# Side-chain substitutions in a nanobody against ribosomal protein uS7

The C-terminal helix and tail of small ribosomal subunit protein uS7 from Mesomycoplasma hyopneumoniae pose a mixed chemical problem. Aromatic rings and small alanines lie among lysines and glutamate, so a binder must cover nonpolar surface while leaving charged groups with water or a polar partner. The binder here is a 116-residue nanobody (VHH). Every effect on binding is a computed judgement of a predicted structure, with neither structures nor outcomes measured.

Target sequence: MSRKKQAPVRNVLADPVFNSKLITKAINCTMLEGKKTTAQNILYSAFKLVEEKLQKDALEVFRQAVKNVTPLTEVRSRRIGGTNYQVPMEVRQKRQQTLALRWLILFARKRNEKTMIVKLANEIIDAYNKTGGAFKKKEDTHKMAEANRAFAHFKW

Starting nanobody: EVQLVESGGGLVQPGRSLTLSCAASGFTVSTYGMGWYRQAPGKQRELVAAILHDITNYADSVKGRFTISRDNAKNSIYLQMNSLRPEDTALYYCAALNPRTLRFYWGQGTQVTVSS

Residues are numbered sequentially along each chain, not by an antibody scheme. Each variant is made from the current lead and compared with it.

## 1. Ala50Tyr

Ala50 lies in CDR2 of the starting nanobody, which docks too uncertainly for contacts to be assigned. Tyrosine is predicted to impair binding. The variant also lacks a reliable placement, so no contact explains the result, and alanine stays.

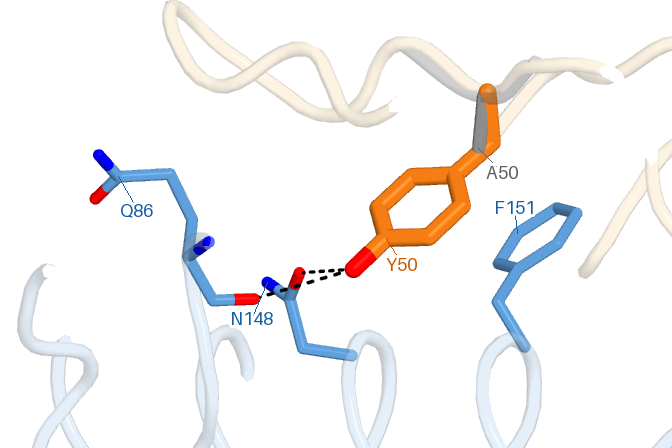
Ala50Tyr near target Gln86, Asn148 and Phe151, with the old binder laid onto the new pose (old side chain gray, new orange, target residues blue). These views use one predicted model apiece and draw its polar contacts as dashes; the discussion ignores those that don't recur across predictions.

## 2. Asn57Leu

Asn57, also in CDR2, likewise has no assignable partners. With leucine, the modelled interface improves greatly, and this variant becomes the current lead. Leu57 rests against target Phe151 and Lys155 in a now credible complex. A nonpolar side chain probably suits the ring and the lysine's hydrocarbon stem better than an amide does.

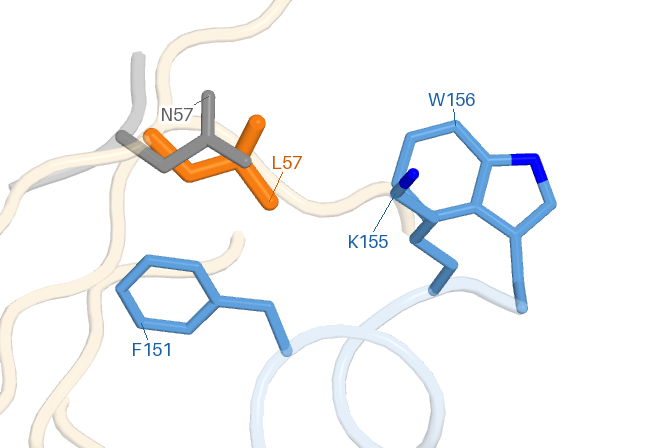
Asn57Leu with target Phe151, Lys155 and Trp156.

## 3. His53Tyr

His53 in CDR2 lies against target Lys143 and Glu146 and hydrogen-bonds to the latter. Tyrosine is expected to reduce affinity and is not adopted. It keeps those contacts, while binder Tyr37 and Phe104 gain contact with target Trp156 and binder Leu52 leaves target Glu146. These mixed changes offer no clear cause.

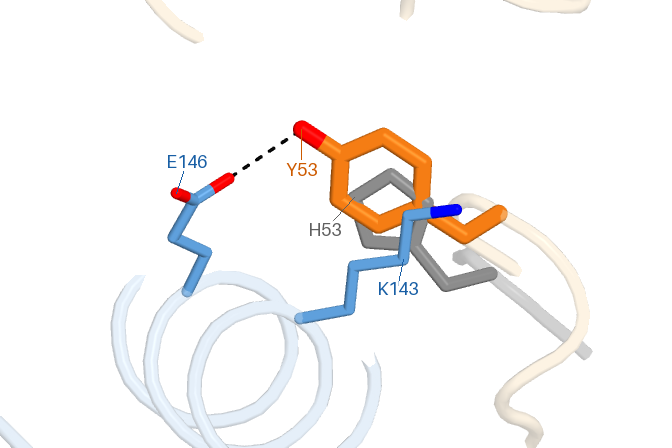
His53Tyr with target Lys143 and Glu146.

## 4. Gly33Ala + Asp54Glu

Gly33 in CDR1 only grazes target Phe154, and Asp54 in CDR2 has no consistent partner. The variant is predicted to bind slightly more tightly, and both substitutions are carried forward. Ala33 packs against Phe154, Glu54 forms a salt bridge with target Lys143, and binder Leu52 reaches target Phe151. The added methyl group, the longer acid or both could be responsible.

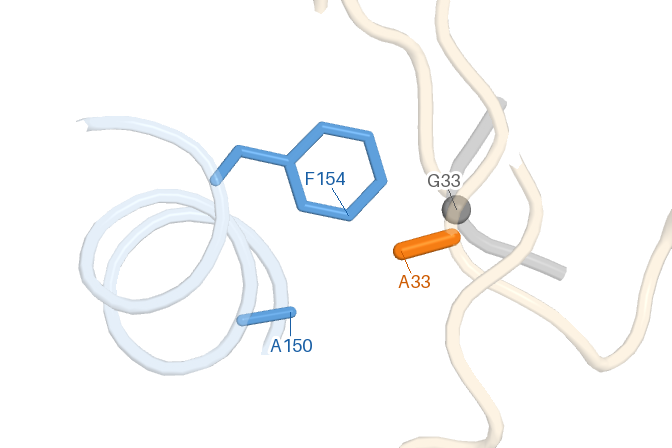
Gly33Ala with target Ala150 and Phe154.

## 5. His53Gln + Ile55Trp

In CDR2, His53 engages target Lys143 and Glu146, while Ile55 covers target Met144, Ala147 and Phe151. The modelled interface deteriorates sharply, and the pair is discarded. No dependable binding mode remains. Tryptophan may be too bulky against the helix, but its effect cannot be separated from the loss of histidine.

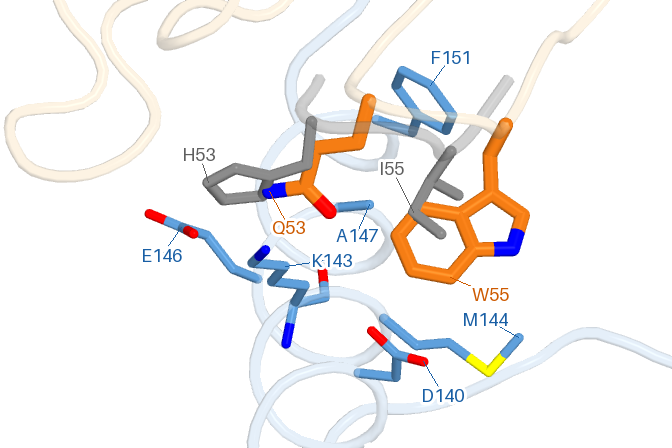
His53Gln + Ile55Trp with target Lys143, Met144, Glu146, Ala147 and Phe151.

## 6. Leu57Tyr

Leu57 contacts target Phe151 and Lys155. Predicted binding is essentially unchanged with tyrosine, so leucine stays. Tyr57 keeps both partners, and binder Pro99 gains contact with target Glu146 and a backbone hydrogen bond to target Arg149. Either side chain apparently supplies enough nonpolar surface.

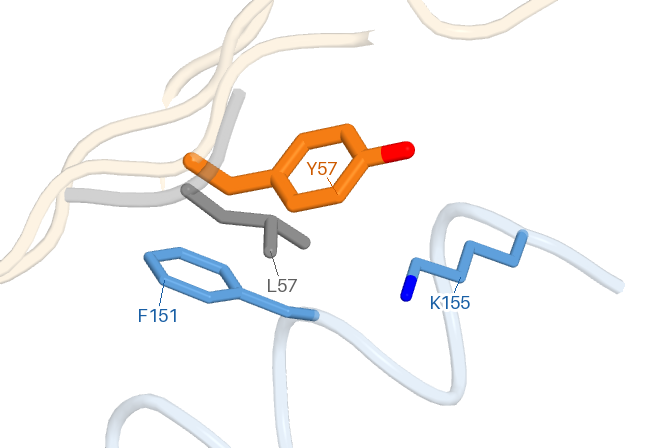
Leu57Tyr with target Phe151 and Lys155.

## 7. Leu97Val

Leu97 in CDR3 spans target Ala150, His153 and Phe154. The valine variant is predicted to bind more weakly and is set aside. Val97 retains only Phe154, suggesting that it is too short for this patch. Elsewhere, binder Leu47 and Leu57 meet target Trp156, but other packing is lost and binder Arg45 approaches the like-charged target Lys155.

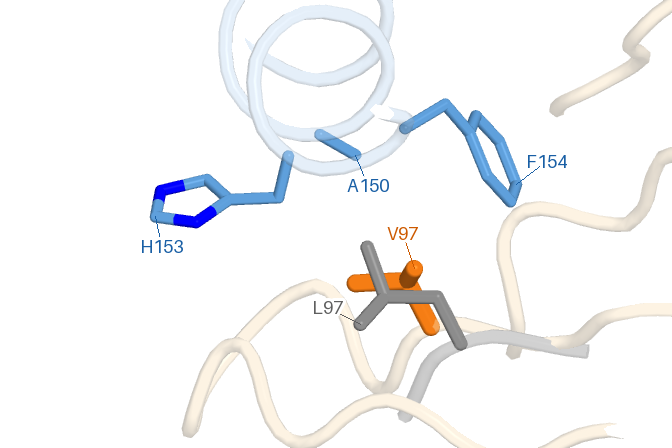
Leu97Val with target Ala150, His153 and Phe154.

## 8. Phe104Arg

Phe104 in CDR3 sits against target His153 and Phe154. Arginine leaves expected affinity about the same, and the current lead stands. Arg104 hydrogen-bonds to the backbone of His153, which may offset the lost ring packing.

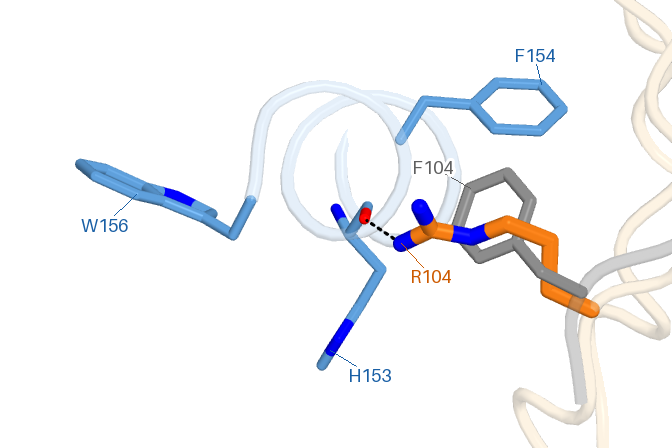
Phe104Arg with target His153, Phe154 and Trp156.

## 9. Ala50Tyr

In the current lead, Ala50 touches target Phe151 and Phe154. Tyrosine is predicted to impair binding severely and is rejected. The nanobody can no longer be placed with confidence, probably because the space beside the two target rings admits a methyl group but not a third ring.

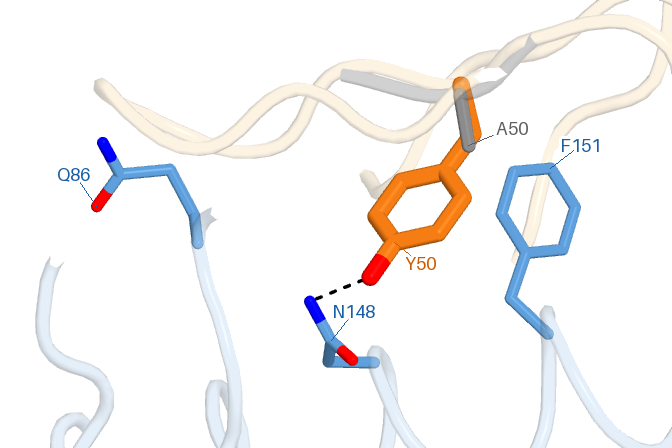
Ala50Tyr near target Gln86, Asn148 and Phe151, with the old binder laid onto the new pose.

## 10. His53Tyr

His53, now next to Glu54, still contacts target Lys143 and Glu146. Tyrosine is expected to enhance affinity slightly and enters the current lead. It preserves the packing and the hydrogen bond to Glu146, although the salt bridge from Glu54 to Lys143 is lost, so the contacts do not explain the gain. The opposite result in variant 3 suggests a dependence on Gly33Ala + Asp54Glu.

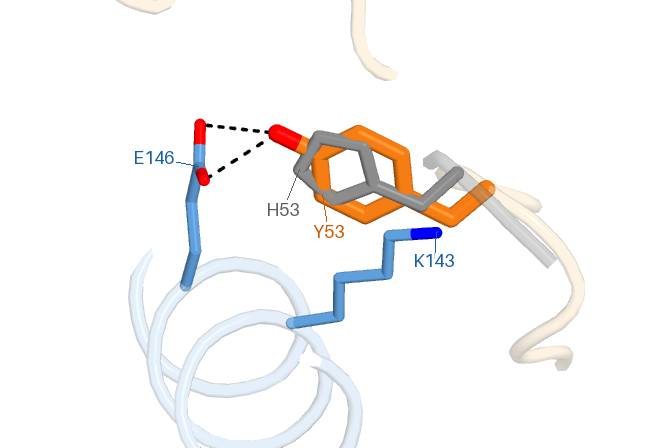
His53Tyr beside target Lys143 and Glu146.

## 11. Ile55Val

Ile55 lies along target Lys143, Met144, Ala147 and Phe151. Valine makes little difference to predicted binding, and isoleucine is retained. Val55 gives up Lys143 but keeps the nonpolar partners, so the extra carbon seems dispensable.

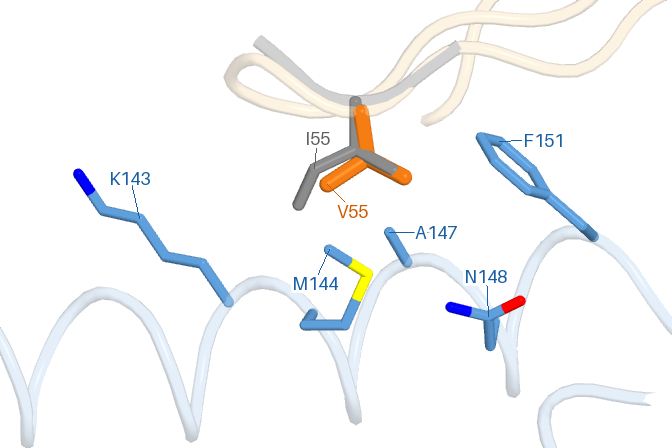
Ile55Val with target Lys143, Met144, Ala147, Asn148 and Phe151.

## 12. Phe104Trp

Phe104 now touches target His153, Phe154 and Trp156. The modelled interface improves slightly with tryptophan, which is carried forward. Trp104 packs against His153 and Phe154 only, and binder Leu97 loses target Ala150. The broader ring may cover its partners more fully, though the contacts alone show no advantage.

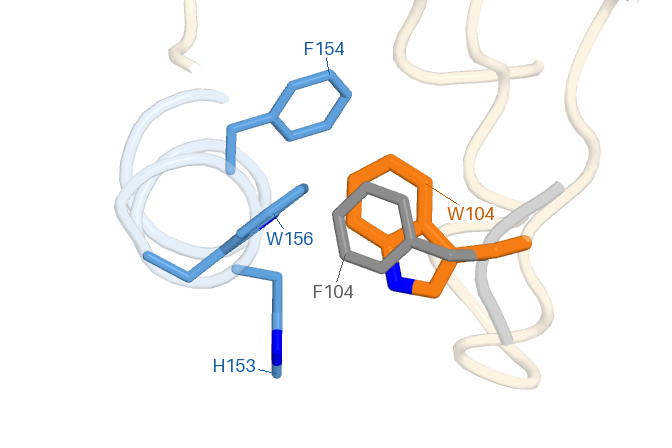
Phe104Trp with target His153, Phe154 and Trp156.

## 13. Ala50Trp + Thr56Trp

Ala50 abuts target Phe151 and Phe154, while Thr56, also in CDR2, merely brushes Phe151. This variant is predicted to bind far more weakly and is dropped. Its placement on the target becomes uncertain. Crowding at position 50 would agree with variant 9, but Trp56 may also contribute.

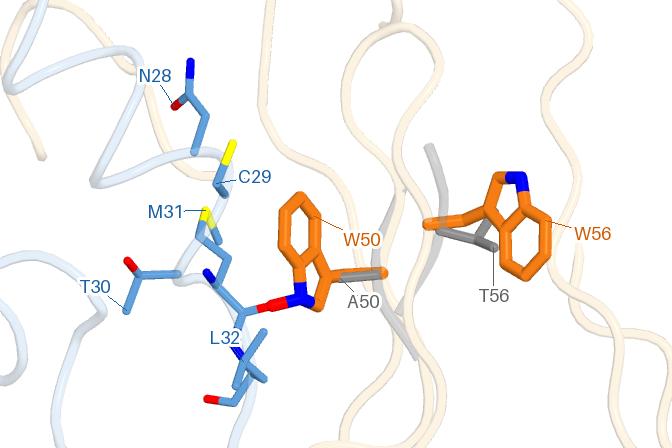
Ala50Trp + Thr56Trp near target Asn28 through Leu32, with the old binder laid onto the new pose.

## 14. Leu52Ile

Leu52 in CDR2 covers target Glu146, Ala147 and Phe151. Its isomer is expected to reduce affinity, so leucine remains. Ile52 keeps Ala147 and Phe151 but misses Glu146, perhaps because branching nearer the backbone fits this stretch of helix less well.

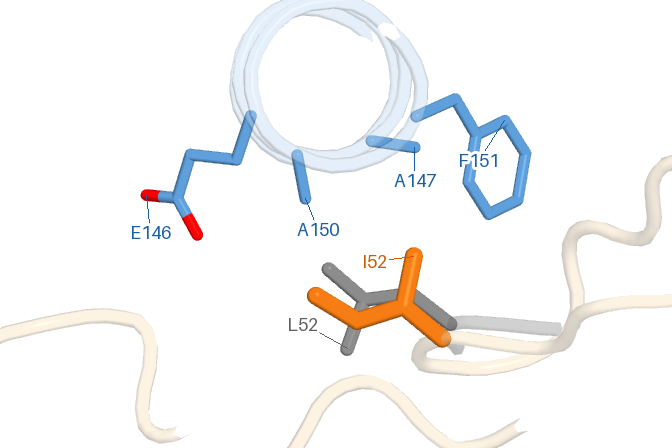
Leu52Ile with target Glu146, Ala147, Ala150 and Phe151.

## 15. Trp104Val

Trp104 rests on target His153 and Phe154. With valine the modelled interface deteriorates, and tryptophan is kept. Val104 scarcely reaches Phe154, and binder framework residues Tyr37 and Trp106 lose target Trp156. Since phenylalanine, arginine and tryptophan all engage His153, reach seems to matter more here than aromaticity.

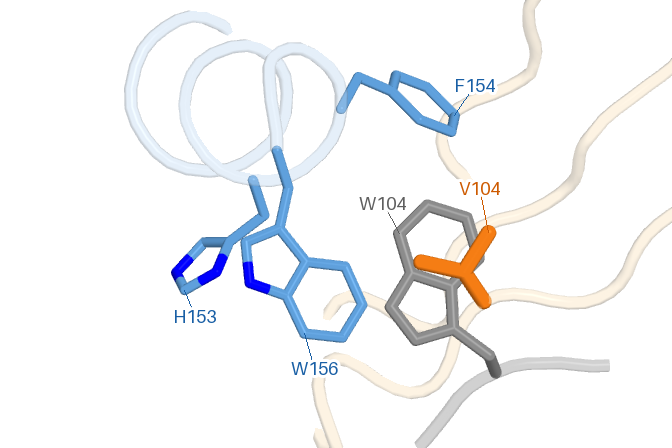
Trp104Val with target His153, Phe154 and Trp156.

## 16. Ile55Leu

Ile55 contacts target Lys143, Met144, Ala147 and Phe151. Leucine is predicted to impair binding and is not taken up. Leu55 loses Lys143, but so does the tolerated valine, making that an unlikely sole cause. The position may instead prefer the β-branched shape that isoleucine and valine share.

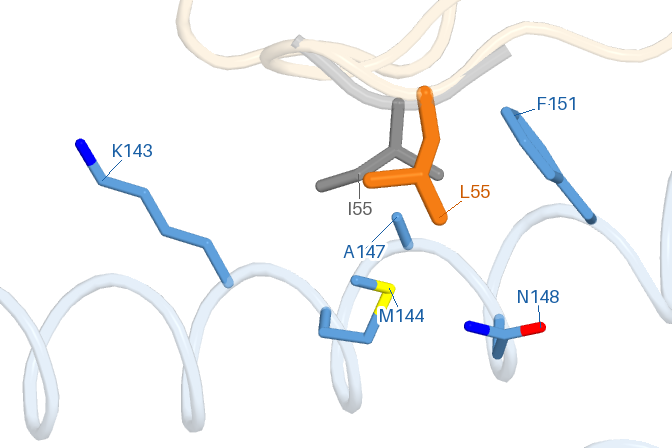
Ile55Leu with target Lys143, Met144, Ala147, Asn148 and Phe151.

## 17. Tyr53Asn

Tyr53 packs against target Lys143 and Glu146 and hydrogen-bonds to Glu146. The asparagine variant is predicted to bind more weakly, leaving the current lead in place. Asn53 keeps that bond and adds one to the Lys143 backbone, but no longer packs against Glu146, and binder Ile55 and Leu57 lose their lysine contacts. Extra hydrogen bonding apparently cannot replace a ring's surface.

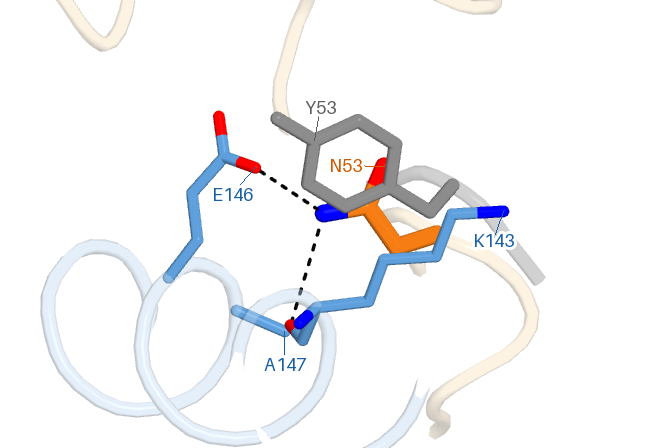
Tyr53Asn with target Lys143, Glu146 and Ala147.

## 18. Tyr53Asp + Glu54Gln

Tyr53 engages target Lys143 and Glu146, and in the current lead Glu54 again forms its salt bridge with Lys143. The pair is expected to reduce affinity greatly and is not kept. No reliable complex emerges. Asp53 may repel Glu146, and neutral Gln54 cannot form a salt bridge, but neither effect is isolated.

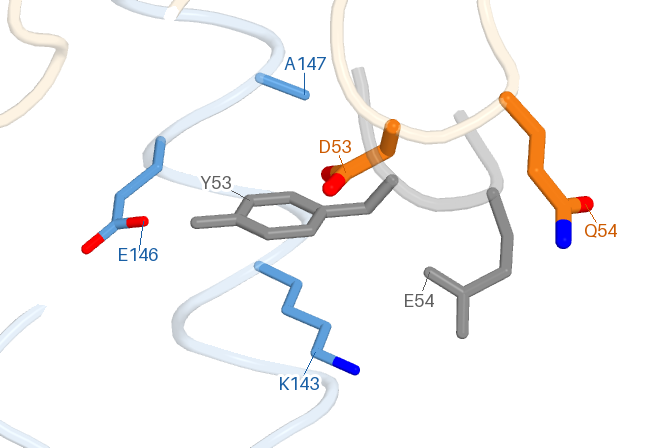
Tyr53Asp + Glu54Gln with target Lys143, Glu146 and Ala147.

## The final design and the target's preferences

The best design is variant 12, which carries Gly33Ala + His53Tyr + Asp54Glu + Asn57Leu + Phe104Trp. It is predicted to bind far more tightly than the starting nanobody, although its interface is modelled with only moderate confidence.

Final nanobody: EVQLVESGGGLVQPGRSLTLSCAASGFTVSTYAMGWYRQAPGKQRELVAAILYEITLYADSVKGRFTISRDNAKNSIYLQMNSLRPEDTALYYCAALNPRTLRWYWGQGTQVTVSS

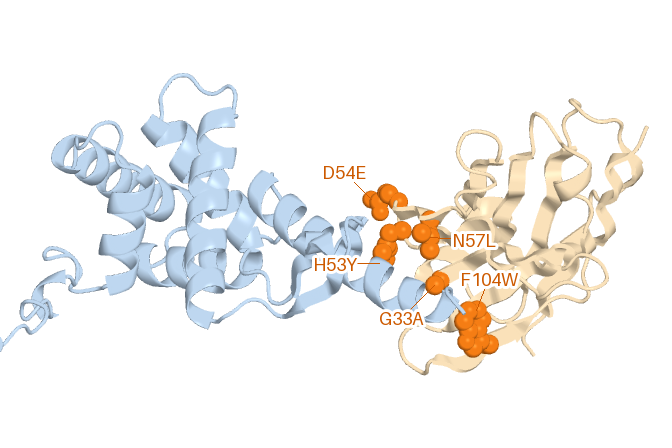
The final complex, with the target pale blue, the binder pale orange and side chains that differ from the start as orange spheres.

The predictions favor a closely fitted nonpolar surface around target Phe151 and Phe154. On the binder, this means leucine or tyrosine at 57, where replacing asparagine gives the largest gain, leucines at 52 and 97, isoleucine or valine at 55, and a small alanine at 50. Binder Ala33, Tyr37 and Leu47 also surround Phe154, while Tyr37, Arg45 and Trp106 meet target Trp156.

At the edges, the predictions favor a large side chain at binder position 104 that reaches target His153, with tryptophan slightly ahead. They also favor a hydrogen-bonding ring at 53 against target Lys143 and Glu146. Binder Glu54 complements Lys143, though its own contribution is not isolated.

The predictions disfavor bulky rings at 50, shorter side chains at 53, 97 and 104, and altered branching at 52 and 55. Placing an acid at 53 while removing the one at 54 is also best avoided.